The target is a TonB family C-terminal domain-containing protein from Flavobacteriaceae.

Target sequence: MLLIGGTVFAQTGVKAEGNTLTTREIAPVWPGCEGSEASKKTCFKQKLVEHLKENYKFPRDAAGKIIRGKAVVSFNIDEEGKVDILKVEGPKKELNEEAKRIILAIPQMKPGERAGKPVPIRYTVPFTF

Starting nanobody sequence: QVQLVESGGGLVQAGGSLRLSCAASGRTSSIAAMGWFRRAPGKEREFVATIILMFEGTFYTDSVKGRFTISRDHAKNTVSLQMNSLRPEDTAVYYCAAQDGISFKMTPEPYDYWGQGTRVTVSA

Here is the predicted structure of the unmutated complex.
């Protein structure tokens, strides 16, 4: 009975690939974010953007001119909810250092989870100065 | 390699509302943020709003806070600007813009791609 069996089990019950019931990834929780999981996820995203905006500074050269360019930071929110820098890329050292500083200023938070256990959650932020 | 097409402009009386849309096509996977600028007659383009796509975080110029809302439709690969409580000084050509990186500069130069604009006229 392919039709009857398949519809009840989503093809093979819980053997679906990826995160269905017990392996779903739960996002880190920014300090002060409350409510449902969906509300906390939305709150995390808004808080992260506010953090980036509030900490953004435009490095200047010796002549006082804004140094323009790009930098990309890859990092985890680790199993303890702390920022762990994985990689910083870009052609201009001063911009790379500023991008890293902004990310390192992210506060410790409740870590992300998978299957009820803390896991690192990876983010990549491309900056344009 | 990225094309932006605005829609939804028009004529509206003060206090009214309009919803602008911007559809992105082409090599859109590298786009980090999309936003809106506007140019009133005789003035330079000014920043209106941005949404950072990865986080759906938003920010606005002061004169539109509380009246305008930028949002993203994942299913349609579009960004919208809901404009409420419109005032005659909101009259401008509105441009969709996109950038490959995240910048909090309220100026045009970080933005790599631009639409052709849609006119919004707010009558007294």
């Amino acid at each position: 009975m392919l039709l009857i069996g398949g519809t009840v089990f989503a093809q093979t019950g819980v053997k679906a690939e990826g995160n269905t019931l017990t392996t779903r990834e739960i996002a880190p929780v920014w300090p002060g974010c409350e409510g449902s999981e969906a509300s906390k996820k939305t709150c995390f995203k808004q808080k992260l953007v506010e953090h980036l905006k509030e900490n953004y500074k435009f490095p200047r050269d010796a002549a006082g001119k804004i140094i323009r360019g790009k930098a990309v930071v890859s990092f985890n929110i680790d199993e303890e909810g702390k920022v762990d820098i994985l990689k910083v890329e870009g052609p201009k050292k001063e911009l790379n250092e500023e991008a890293k500083r902004i990310i390192l200023a992210i506060p410790q938070m409740k870590p992300g989870e998978r299957a009820g256990k803390p896991v690192p959650i990876r983010y990549t932020v491309p900056f344009t100065f | 390699q990225v094309q932006l097409v605005e829609s939804g402009g028009g004529l509206v009386q003060a206090g009214g509302s309009l919803r602008l849309s911007c559809a992105a096509s082409g090599r859109t996977s590298s786009i980090a943020a999309m936003g809106w600028f506007r140019r009133a007659p005789g003035k330079e383009r000014e920043f209106v709003a941005t949404i950072i796509l990865m986080f759906e975080g938003t920010f606005y110029t002061d004169s539109v806070k509380g009246r305008f809302t930028i949002s993203r439709d994942h299913a349609k690969n579009t960004v919208s600007l809901q404009m409420n409580s419109l005032r005659p000084e909101d009259t401008a050509v509105y441009y969709c813009a996109a950038q490959d990186g995240i910048s909090f500069k309220m100026t045009p130069e970080p933005y790599d791609y631009w639409g052709q604009g849609t006119r919004v006229t707010v009558s007294a």

Nothing here is measured: every structure and every effect on binding is a computed prediction.

Does G57V with F104Y improve the nanobody's binding, or is the pair a liability?

Prediction: It's a liability. In the starting design, Gly57 in CDR2 only grazes target Val49, while Phe104 in CDR3 rests against target Leu52, Lys53 and Tyr56. The candidate has no reliably modelled binding position, and neither substitution can be blamed from this result alone.

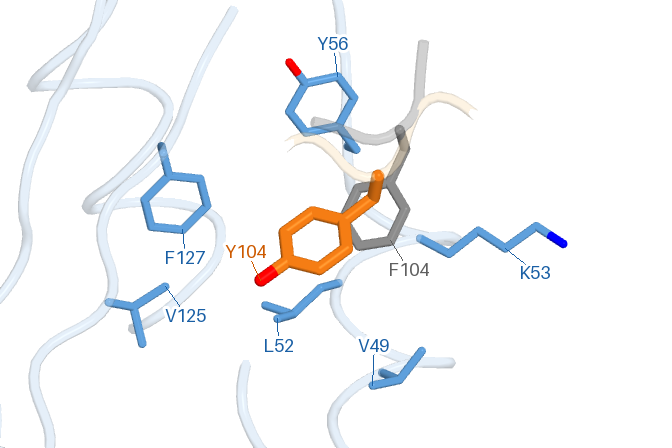
F104Y, with the old side chain gray, the new one orange, and target residues including Leu52, Lys53 and Tyr56 blue. The close-ups each come from a single predicted structure, whose polar contacts are dashed; a bond that most other predictions lack is treated as absent in the text.

What do I102F and K105W together do to affinity for the target?

Prediction: They reduce it. In CDR3, Ile102 makes backbone-to-backbone hydrogen bonds with target Pro126 and Thr128, and Lys105 lies against target Phe58, near the like charge of target Arg68. The bulky aromatics may fit poorly, but their contacts are too uncertain to tell.

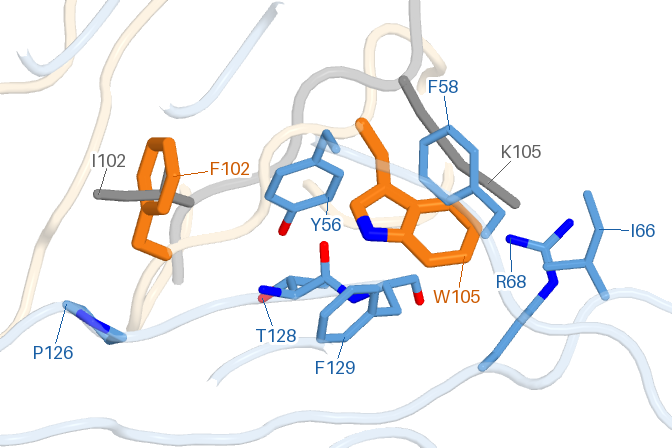
I102F and K105W laid onto the earlier pose, with target Phe58, Arg68, Pro126 and Thr128.

Judge the A32L candidate: does binding to the target drop?

Prediction: Yes, it drops. Ala32 in CDR1 just brushes target Pro126. Leucine could reach farther, but the candidate cannot be placed with confidence, so contacts do not explain the loss.

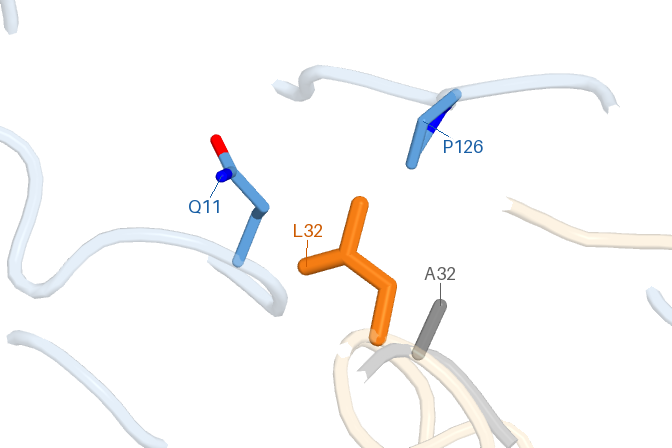
A32L with target Gln11 and Pro126.

Is the candidate with M54I and G57L predicted to be the better binder?

Prediction: No, it is worse. In CDR2, Met54 leans on target Thr124 and Gly57 skims target Val49. Branched side chains in place of flexible methionine and glycine may strain the loop, though there is no dependable structure to confirm it.

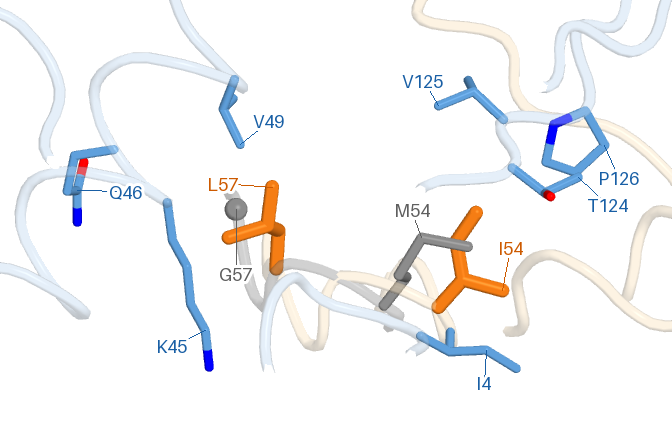
M54I and G57L with target residues including Val49 and Thr124.

Does F104Y alone improve binding, or is it a liability?

Prediction: It's a liability. Tyrosine adds only a hydroxyl to the binder ring that meets target Leu52, Lys53 and Tyr56, yet the binding position becomes uncertain. This spot may have little tolerance for extra length or polarity.

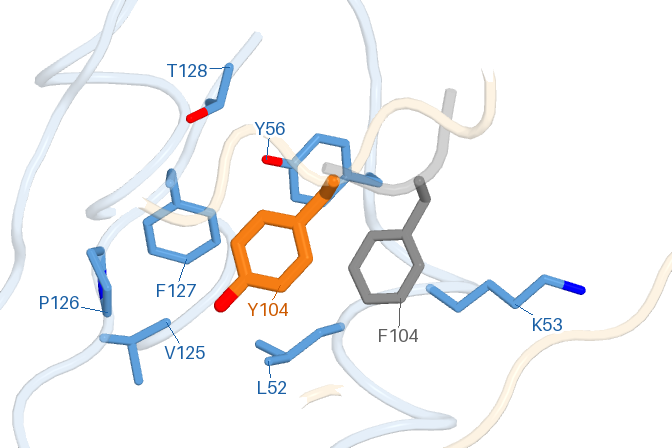
F104Y laid onto the earlier pose, with target Leu52, Lys53 and Tyr56.

What does F59P do to affinity for the target?

Prediction: It reduces it. Phe59 in CDR2 lies against target Lys53, and the proline candidate finds no convincing fit. Proline removes both the aromatic surface and a backbone hydrogen-bond donor, and either loss could matter.

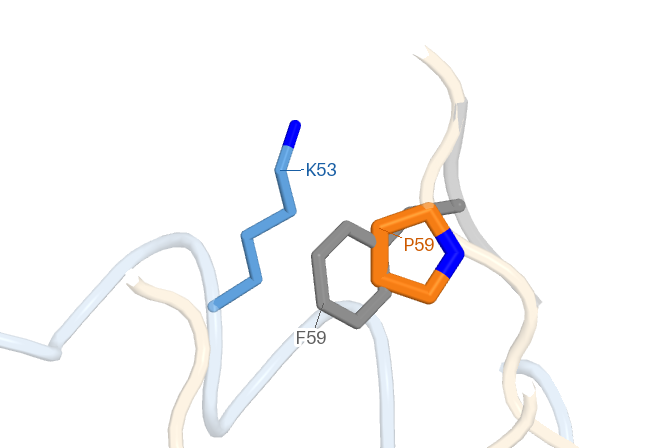
F59P laid onto the earlier pose, with target Lys53.

Judge the I102H candidate: does binding drop?

Prediction: Yes, it drops, and the starting design remains the running best. Besides its backbone bonds, binder Ile102 presses against target Pro126. Histidine's contacts are unresolved, but this result and the earlier candidate containing I102F are consistent with an aliphatic side chain suiting the position better than a ring.

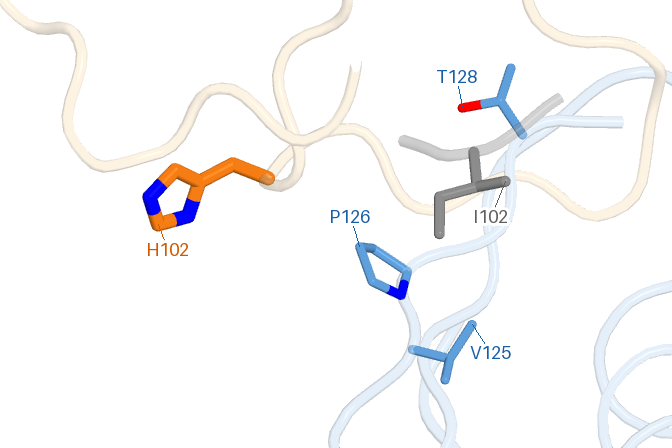
I102H laid onto the earlier pose, with target Val125, Pro126 and Thr128.

Is the candidate with M54R and K105D predicted to be the better binder?

Prediction: Yes, far better, and it becomes the running best. Where binder Met54 leaned on target Thr124, Arg54 hydrogen-bonds to that residue's backbone. Binder Asp105 keeps the contact with target Phe58 and forms a salt bridge with target Arg68, where lysine had brought like charges together. Elsewhere, binder Phe59 gains target Val49, while binder Phe55 loses target Tyr123. Turning repulsion into attraction is a plausible reason for the gain, but neither substitution is tested alone.

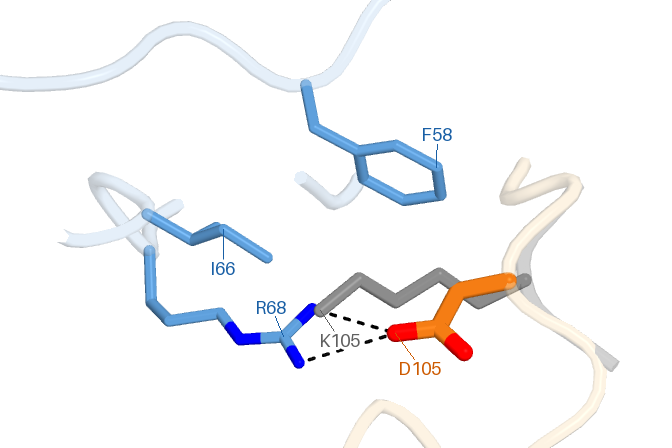
K105D with target Phe58, Ile66 and Arg68.

Does G101L improve binding, or is it a liability?

Prediction: It's a serious liability. In the running best, the backbone of Gly101 in CDR3 hydrogen-bonds to target Thr128. With leucine, no trustworthy complex emerges. Such a close approach may leave no room for a side chain.

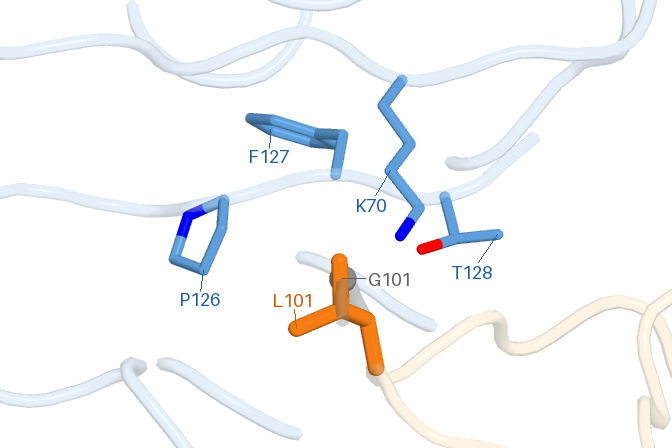
G101L with target Lys70, Pro126, Phe127 and Thr128.

What does M106P do to affinity for the target?

Prediction: It raises it, and M106P is carried forward. Neither methionine nor proline at this CDR3 position keeps a steady contact with the target, so contacts do not explain the gain. Proline may stiffen the loop in a useful shape.

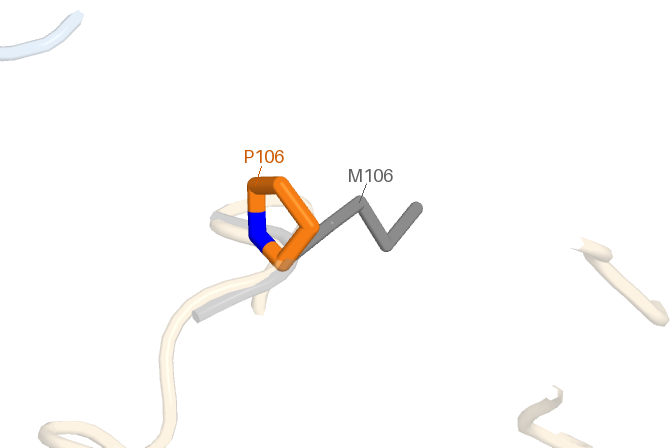
M106P, with no target residue close enough to be drawn.

Judge the candidate with F104V and D112S: does binding drop?

Prediction: Yes, it drops sharply. Valine removes the binder ring that meets target Leu52, Lys53 and Tyr56, and serine removes the charge with which Asp112 in CDR3 forms a salt bridge to target Lys70. The candidate's placement is unclear, and either loss could be responsible.

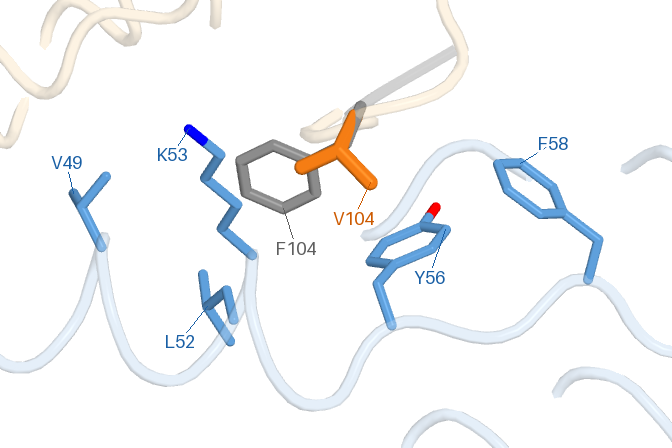
F104V with target residues including Leu52, Lys53 and Tyr56.

Is the candidate with R54Y and D105G predicted to be the better binder?

Prediction: No, it is far worse. It gives up binder Arg54, which bonds to the backbone of target Thr124, and binder Asp105, which touches target Phe58 and pairs with target Arg68. No replacement contacts can be assigned reliably. At least one of these two positions appears important.

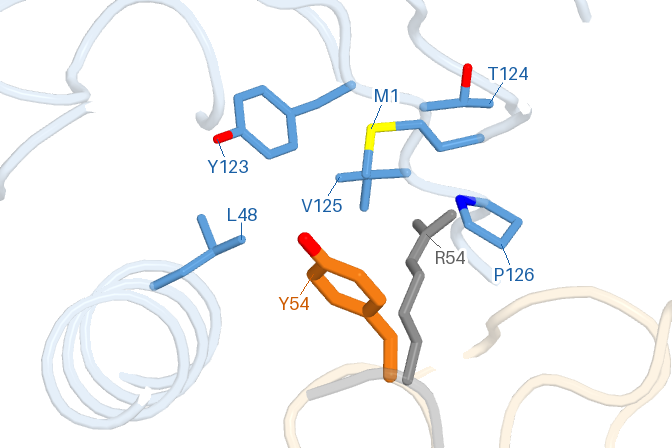
R54Y laid onto the earlier pose, with target Tyr123, Thr124 and Val125.

Does G101T improve binding, or is it a liability?

Prediction: It's a serious liability. Threonine is smaller and more polar than leucine, yet it too leaves the complex ill-defined. The backbone bond from binder Gly101 to target Thr128 probably depends on glycine's small size or conformational freedom.

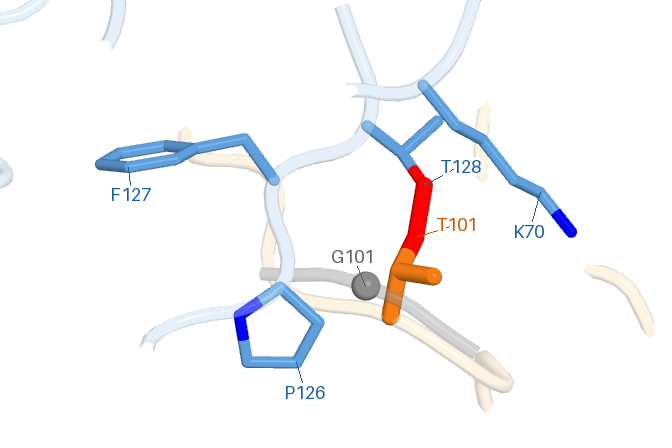
G101T with target Lys70, Pro126, Phe127 and Thr128.

What do E109Q and P110F together do to affinity?

Prediction: They raise it, and both join the running best. In CDR3, Gln109 stays against target Arg68, with a hydrogen bond replacing glutamate's salt bridge. Binder Pro110 scarcely reached target Thr128, whereas Phe110 nestles against target Phe58, Arg68 and Phe129. Binder Phe55 regains target Tyr123 but leaves target Lys45. The binder also loses Asp105's salt bridge to target Arg68 and Ser103's hydrogen bond to the backbone of target Thr128. The new aromatic packing may outweigh these losses, though the two substitutions' effects cannot be separated.

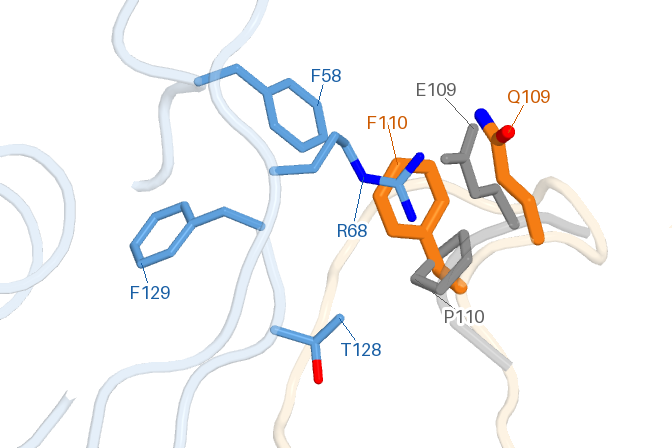
P110F and E109Q with target Phe58, Arg68, Thr128 and Phe129.

Judge the candidate with A32F and F110Y: does binding drop?

Prediction: Yes, it drops steeply. Binder Phe32 settles against target Pro126, which alanine only brushed. Binder Tyr110 keeps target Phe58 and Phe129 but loses Arg68. Elsewhere, binder Phe55 trades target Tyr123 for Lys45, binder Ile102 gains target Phe127, and binder Ser103 loses its hydrogen bond to target Tyr56. The bulk at 32 or the hydroxyl at 110 may shift the interface unfavorably, and neither is kept.

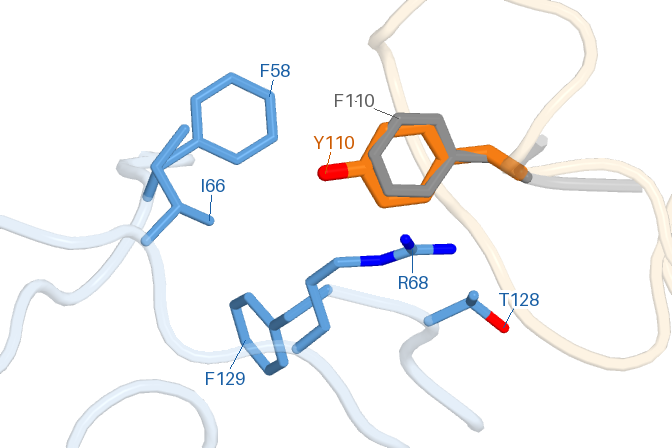
F110Y with target residues including Phe58, Arg68 and Phe129.

The best design overall carries M54R, K105D, M106P, E109Q and P110F. It is predicted to bind far better than the start, with a confidently modelled interface.

Final sequence: QVQLVESGGGLVQAGGSLRLSCAASGRTSSIAAMGWFRRAPGKEREFVATIILRFEGTFYTDSVKGRFTISRDHAKNTVSLQMNSLRPEDTAVYYCAAQDGISFDPTPQFYDYWGQGTRVTVSA

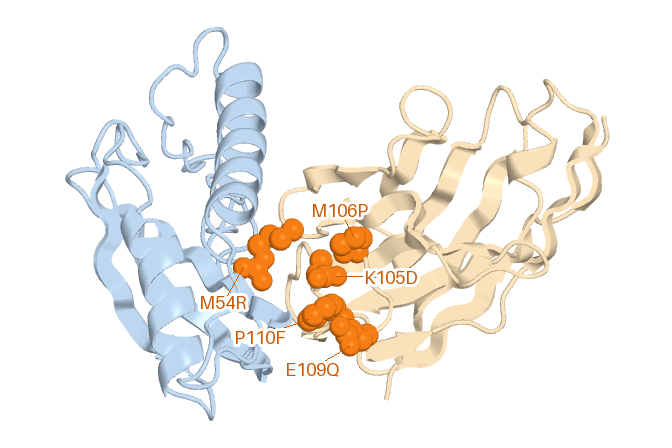
The whole final complex, with the target pale blue, the binder pale orange, and side chains that differ from the start as orange spheres.

The predictions favor a binder that covers the target's helix and neighboring strand with hydrophobic side chains. In CDR2, Ile52 meets target Val49, Phe55 meets target Leu48, Val49, Tyr123 and Val125, and Phe59 meets target Val49 and Lys53. In CDR3, Phe104 covers target Leu52, Lys53 and Tyr56, while Phe110 covers target Phe58, Arg68 and Phe129. Glycine at 101 and an aliphatic residue at 102 suit backbone bonding along the target strand at Pro126 and Thr128, and binder Ser103 adds a hydrogen bond to target Tyr56.

Near target Arg68 and Lys70, the predictions favor acidic or neutral polar binder residues: Asp105, Gln109 and Asp112. They also favor binder Pro106, which makes no steady contact. Binder Arg54 is supported only in company with Asp105, and its hydrogen bond is not among the final contacts.

In the binder, the predictions argue against replacing Gly101, and against leucine at 32, proline at 59, histidine at 102 and tyrosine at 104. On the weaker evidence of paired substitutions, they also discourage a positive charge at 105, branched residues at 57, phenylalanine at 32, a smaller residue at 104, tyrosine at 110 and loss of the acid at 112.